Nanobody edits against a Pseudomonas Tsi6 domain-containing protein

The target, a Tsi6 domain-containing protein: MITIRSTQMDALQRERYLKYARRLVPEVQNSCSVMVQAETENTLLEKILLNLQQAEQYGLFEDRHTKVFVECCFLLGADFHLQPDINKVLNSEGLTADMKVFQMLKKIDASFI

The starting nanobody, numbered sequentially along the chain: QVQLQESGGGSVQAGGSLTLSCAASGYTESPDTMGWFRQAPGKENEGVAAIKISDGSTTYADSVKGRFTISRDNAKDTVYLRMNSLKPEDTAIYYCASLFIDYRGLSSPVYWGQGTQVTVSS

All structures and binding effects here came from computation rather than measurement.

The first mutant combined threonine 59 to lysine with leucine 99 to asparagine, and was predicted to be a far weaker binder. In CDR3, Leu99 had rested against target Ile108, Asp109 and Phe112, while Thr59 in CDR2 only grazed target Ile113. No reliable pose remained. Polar asparagine probably suited that largely hydrophobic patch poorly, though either edit could have been responsible.

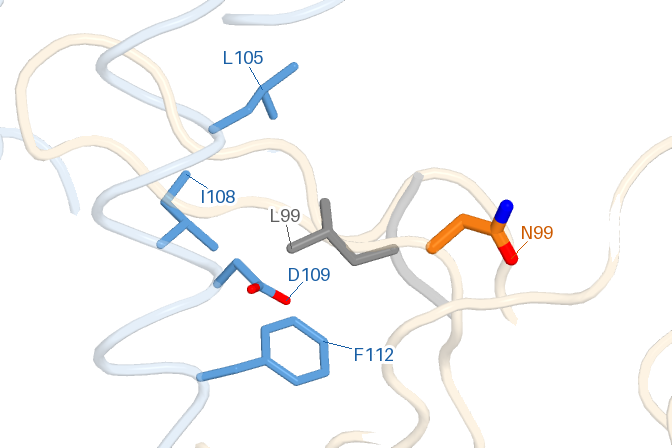
Leucine 99 to asparagine overlaid on the parent pose, with the old side chain gray, the new one orange, and target Leu105, Ile108, Asp109 and Phe112 blue. Throughout, dashed lines are the polar contacts of just the one model drawn; the description keeps to bonds found in a majority of the models.

Leucine 99 to phenylalanine, with serine 108 to arginine, was predicted to be very harmful. CDR3's Ser108 had hydrogen-bonded to target Glu71. Arginine could in principle pair with that acid, but no convincing complex formed, and either larger side chain may have fitted badly.

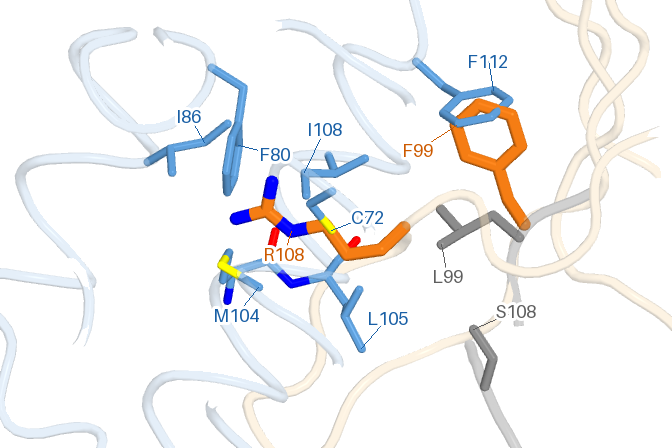
Leucine 99 to phenylalanine and serine 108 to arginine on the parent pose, near target Leu105, Ile108 and Phe112.

Aspartate 32 to serine, in CDR1, was predicted to be helpful. Asp32 had barely reached target Asp109, whereas serine hydrogen-bonded to it, plausibly also relieving repulsion between two acids. This mutant became the parent sequence, the base for further edits.

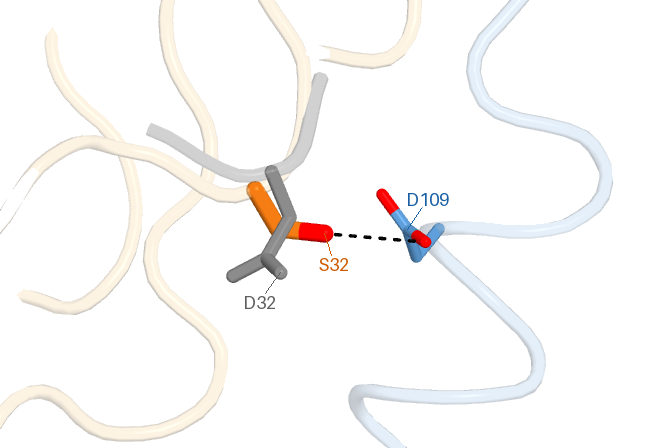
Aspartate 32 to serine beside target Asp109.

With threonine 33 to alanine, the nanobody was expected to be a much weaker binder. Thr33, also in CDR1, had hydrogen-bonded to target Asp109 and leaned on target Phe112. Alanine lacks both its hydroxyl and its methyl branch, which probably explained the loss of a dependable pose.

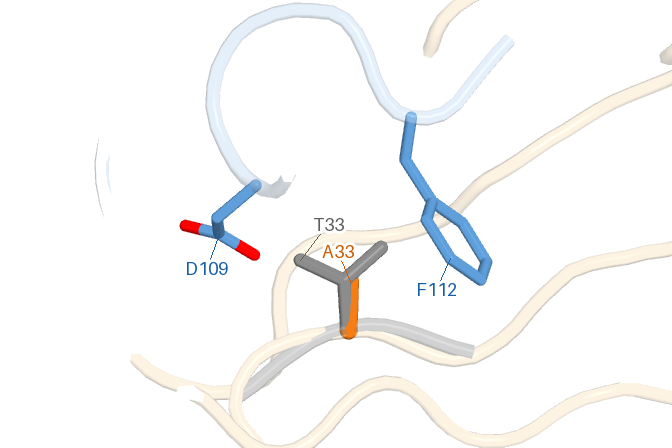
Threonine 33 to alanine on the parent pose, with target Asp109 and Phe112.

Two CDR3 edits, alanine 97 to tryptophan and isoleucine 101 to tyrosine, were together predicted to be severely harmful. Ala97 had sat against target Phe112, and Ile101 against target Phe102, Leu105, Lys106 and Asp109. The mutant could not be placed reliably, perhaps because one or both rings crowded the interface.

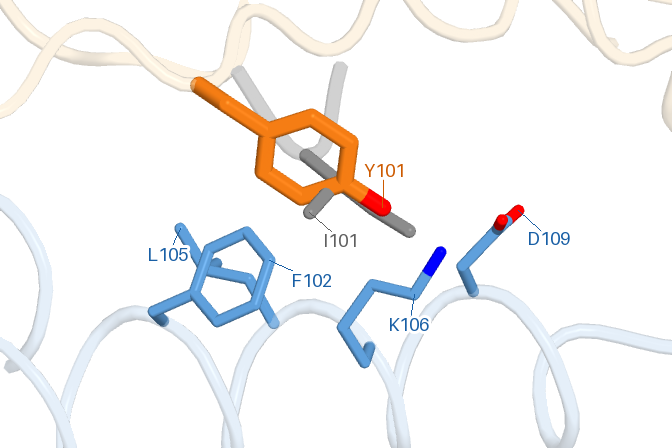
Isoleucine 101 to tyrosine near target Phe102, Leu105, Lys106 and Asp109.

Lysine 52 to threonine, in CDR2, gave what was expected to be a far weaker binder. Lys52 had formed a salt bridge with target Asp109, which short, neutral threonine cannot replace. In this background, the pose apparently depended on that pairing.

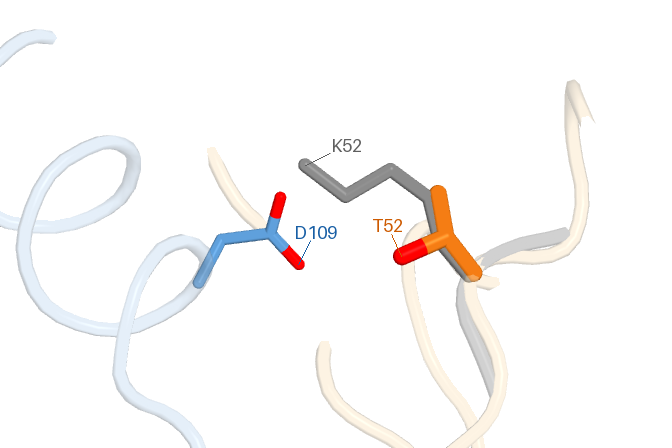
Lysine 52 to threonine on the parent pose, with target Asp109.

Valine 110 to threonine, in CDR3, was predicted to be highly harmful. Val110 had packed against target Leu75, and the mutant had no trustworthy pose. The two side chains are similar in shape, so placing a hydroxyl against leucine was the likely problem.

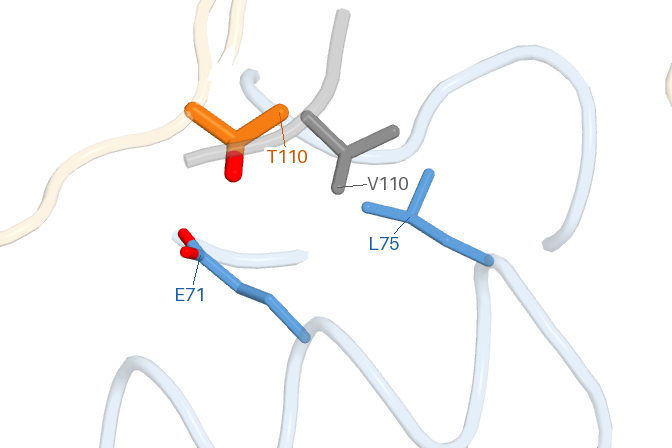
Valine 110 to threonine near target Glu71 and Leu75.

The mutant carrying threonine 33 to phenylalanine was expected to be a much weaker binder, and its placement became uncertain. A ring might have met target Phe112, but could not keep threonine's hydrogen bond to target Asp109. Like alanine, it pointed to a need for that hydroxyl.

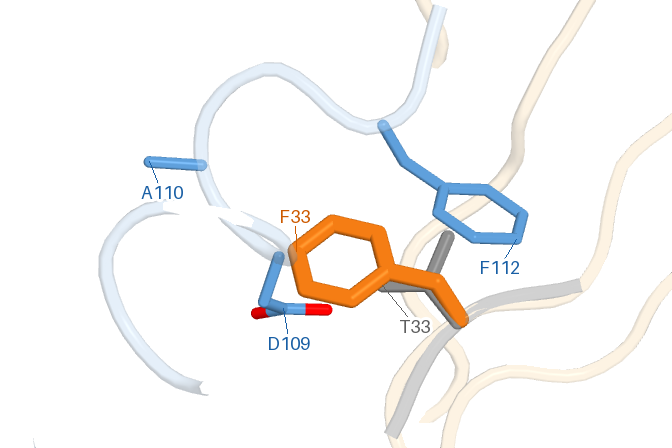
Threonine 33 to phenylalanine on the parent pose, with target Asp109, Ala110 and Phe112.

Serine 32 to glycine plus threonine 33 to isoleucine was predicted to be very harmful. The pair removed both of these CDR1 hydroxyls that bonded to target Asp109, leaving no credible pose. Isoleucine kept threonine's branching, but the accompanying glycine prevented a separate verdict on it.

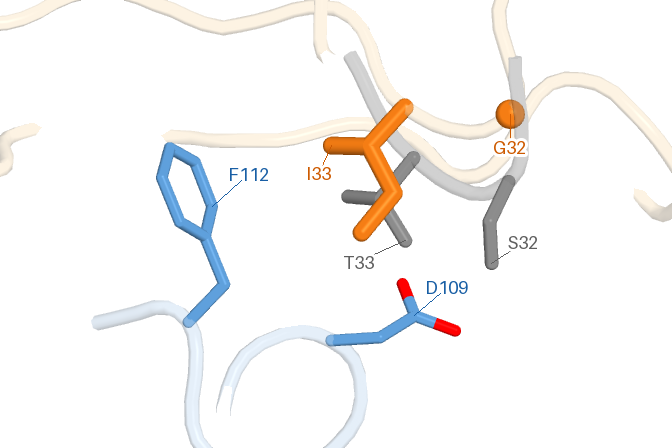
Serine 32 to glycine and threonine 33 to isoleucine, with target Asp109 and Phe112.

Leucine 99 to serine was predicted to make a far weaker binder, without a settled pose. Small, polar serine presumably could not cover target Ile108 and Phe112 as leucine had. Made alone, this edit showed that position 99 mattered in its own right.

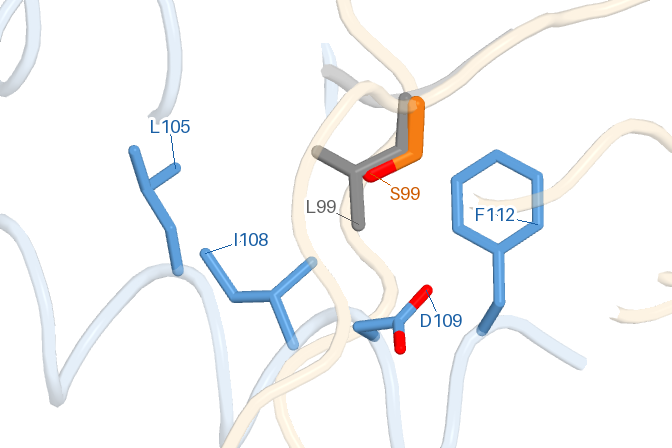
Leucine 99 to serine on the parent pose, with target Leu105, Ile108, Asp109 and Phe112.

Pairing lysine 52 to isoleucine with tyrosine 103 to leucine was predicted to be strongly harmful. It removed the salt bridge to target Asp109 and the CDR3 ring that lay on target Val68 and Leu105. Either loss might have explained why no reliable complex emerged.

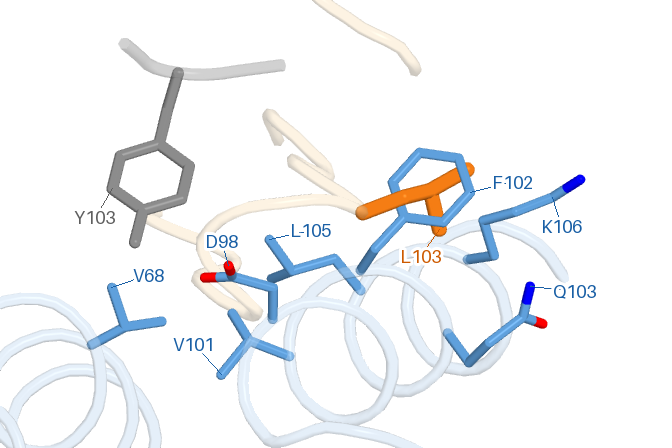
Tyrosine 103 to leucine on the parent pose, near target Val68, Phe102 and Leu105.

Glycine 35 to isoleucine in CDR1, with serine 98 to isoleucine in CDR3, was expected to yield a much weaker binder. Both original residues only brushed target Phe112. The pose became unreliable, possibly because the added bulk disturbed the nanobody's own packing.

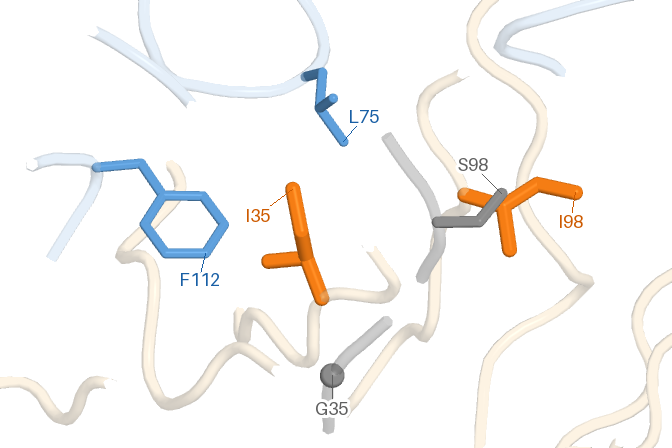
Glycine 35 to isoleucine and serine 98 to isoleucine, with target Leu75 and Phe112.

Methionine 34 to glutamate in CDR1, together with lysine 52 to threonine, was expected to give a far stronger binder. Met34 had grazed target Phe112 and Lys52 had paired with target Asp109, yet neither replacement touched the target steadily. Instead, the pose shifted. Framework residues Phe37, Gln39 and Asn45 gained contacts with target Met35, Gln37 and Val34, respectively, the Gln39 one a hydrogen bond. Binder Leu99 lost target Asp109, and binder Ile101 lost target Phe102 and Lys106. Since Thr52 alone had been predicted to be harmful, Glu34 made the difference in this pair, though the contacts did not reveal how. Both edits entered the parent sequence.

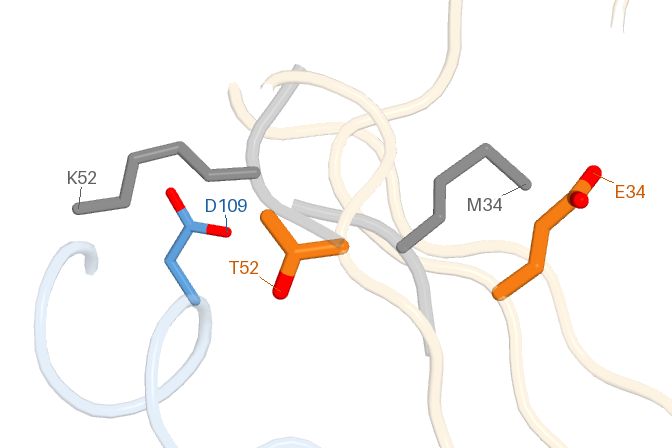
Methionine 34 to glutamate and lysine 52 to threonine, with target Asp109.

Proline 109 to serine, in CDR3, was predicted to be helpful and was carried forward. Neither residue made a steady contact in the shifted pose, but binder Ile101 regained target Leu105, binder Ser108 bonded to target Glu71, and binder Val110 met target Leu75. Removing proline's backbone constraint may have let the loop settle.

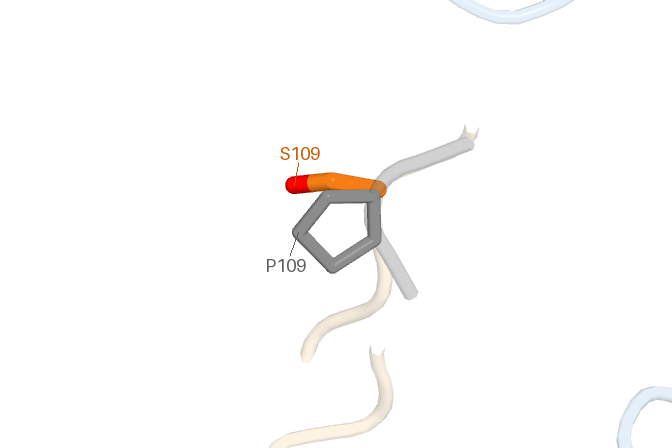
Proline 109 to serine, with no target residue close enough to draw.

Threonine 59 to valine with serine 108 to leucine was expected to produce a stronger binder. Val59 kept the contact with target Ile113 and added target Ser111. Leu108 traded the hydrogen bond to target Glu71 for packing against Glu71, Leu105 and Ile108. Binder Thr33 also gained a bond to the backbone of target Asp109, and framework Trp112 reached target Cys32 and Leu75. Better hydrophobic coverage was a plausible cause, with the credit undivided, and both edits joined the parent sequence.

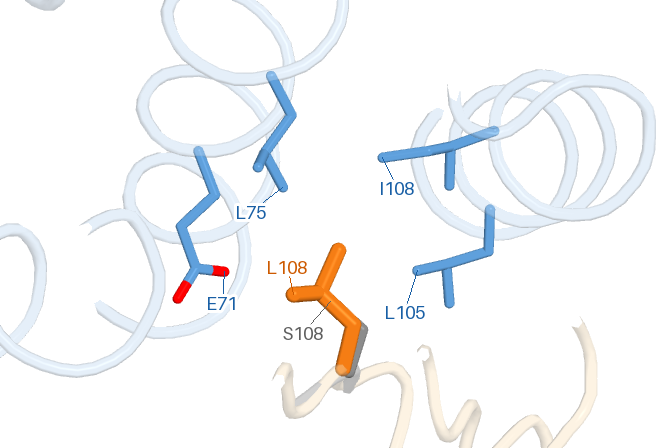
Serine 108 to leucine among target Glu71, Leu75, Leu105 and Ile108.

Threonine 52 to arginine was predicted to be harmless but no improvement, so threonine stayed. Both residues merely skimmed target Asp109 and Ala110. Restoring a positive charge did not restore the salt bridge, presumably because the pose had moved.

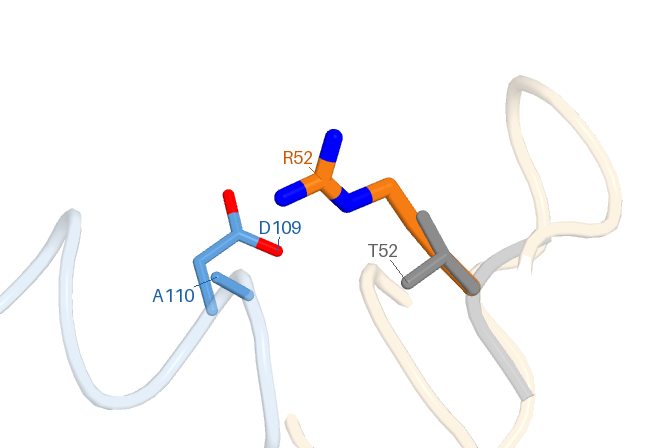
Threonine 52 to arginine near target Asp109 and Ala110.

Serine 107 to threonine, in CDR3, left predicted binding about the same and was not kept. Either side chain made only glancing contact with target Val68 and Leu105, so the extra methyl seemed to add little.

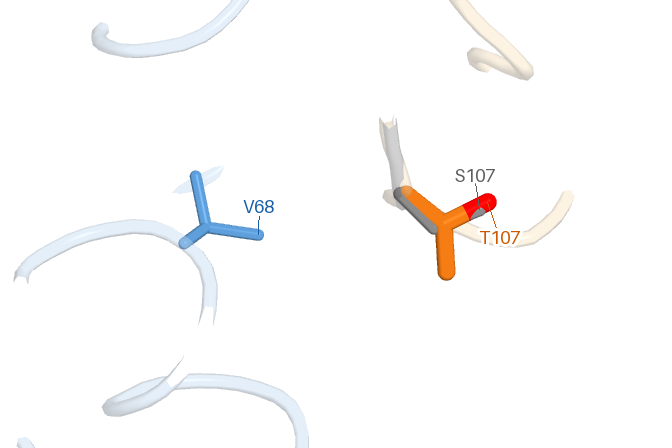
Serine 107 to threonine near target Val68.

Leucine 108 to methionine was predicted to be harmless, without a gain. Methionine covered the same target Glu71, Leu105 and Ile108, suggesting that either medium-sized hydrophobic side chain suited the site. Leucine stayed.

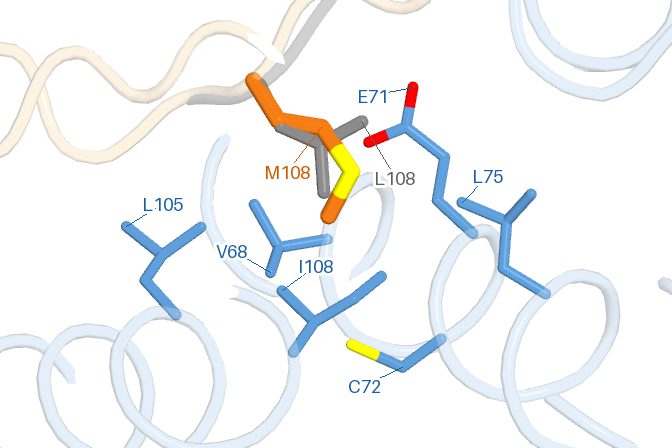
Leucine 108 to methionine among target Glu71, Leu75, Leu105 and Ile108.

The best design carried Ser32, Glu34, Thr52, Val59, Leu108 and Ser109. It had a confidently modelled interface and was expected to be a far stronger binder than the starting nanobody.

Its sequence: QVQLQESGGGSVQAGGSLTLSCAASGYTESPSTEGWFRQAPGKENEGVAAITISDGSTVYADSVKGRFTISRDNAKDTVYLRMNSLKPEDTAIYYCASLFIDYRGLSLSVYWGQGTQVTVSS

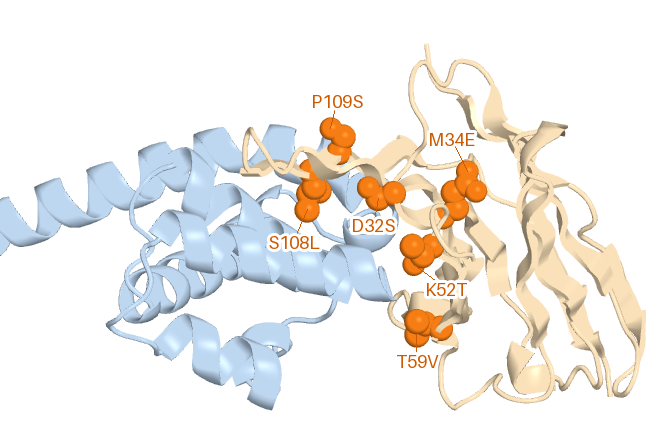
The whole final complex, with the target pale blue, the binder pale orange and the changed side chains as orange spheres.

For this target, the predictions favored hydrophobic coverage of Leu105, Ile108, Phe112 and Ile113, supplied by binder Phe37, Val59, Ala97, Leu99, Ile101, Val110 and leucine or methionine at 108. Binder Tyr103 and Leu106 covered target Phe102 and Leu105. Target Asp109 was best served by hydroxyl donors, finally binder Thr33 and Tyr103, while a positive charge at binder position 52 appeared to matter only in the earlier pose. Framework Phe37, Asn45, Tyr95 and Trp112 covered the patch around target Val34 and Met35, with binder Gln39 and Tyr95 hydrogen-bonding to target Gln37.

The predictions also favored keeping binder Glu34 and Thr52 together, and serine over proline at binder position 109. They argued against an acid at binder position 32, replacing Thr33, and polar side chains at 99 or 110, all tested before the pose shifted. Added bulk at binder positions 35, 97, 98 and 101 looked risky too, although those edits were only tried in pairs.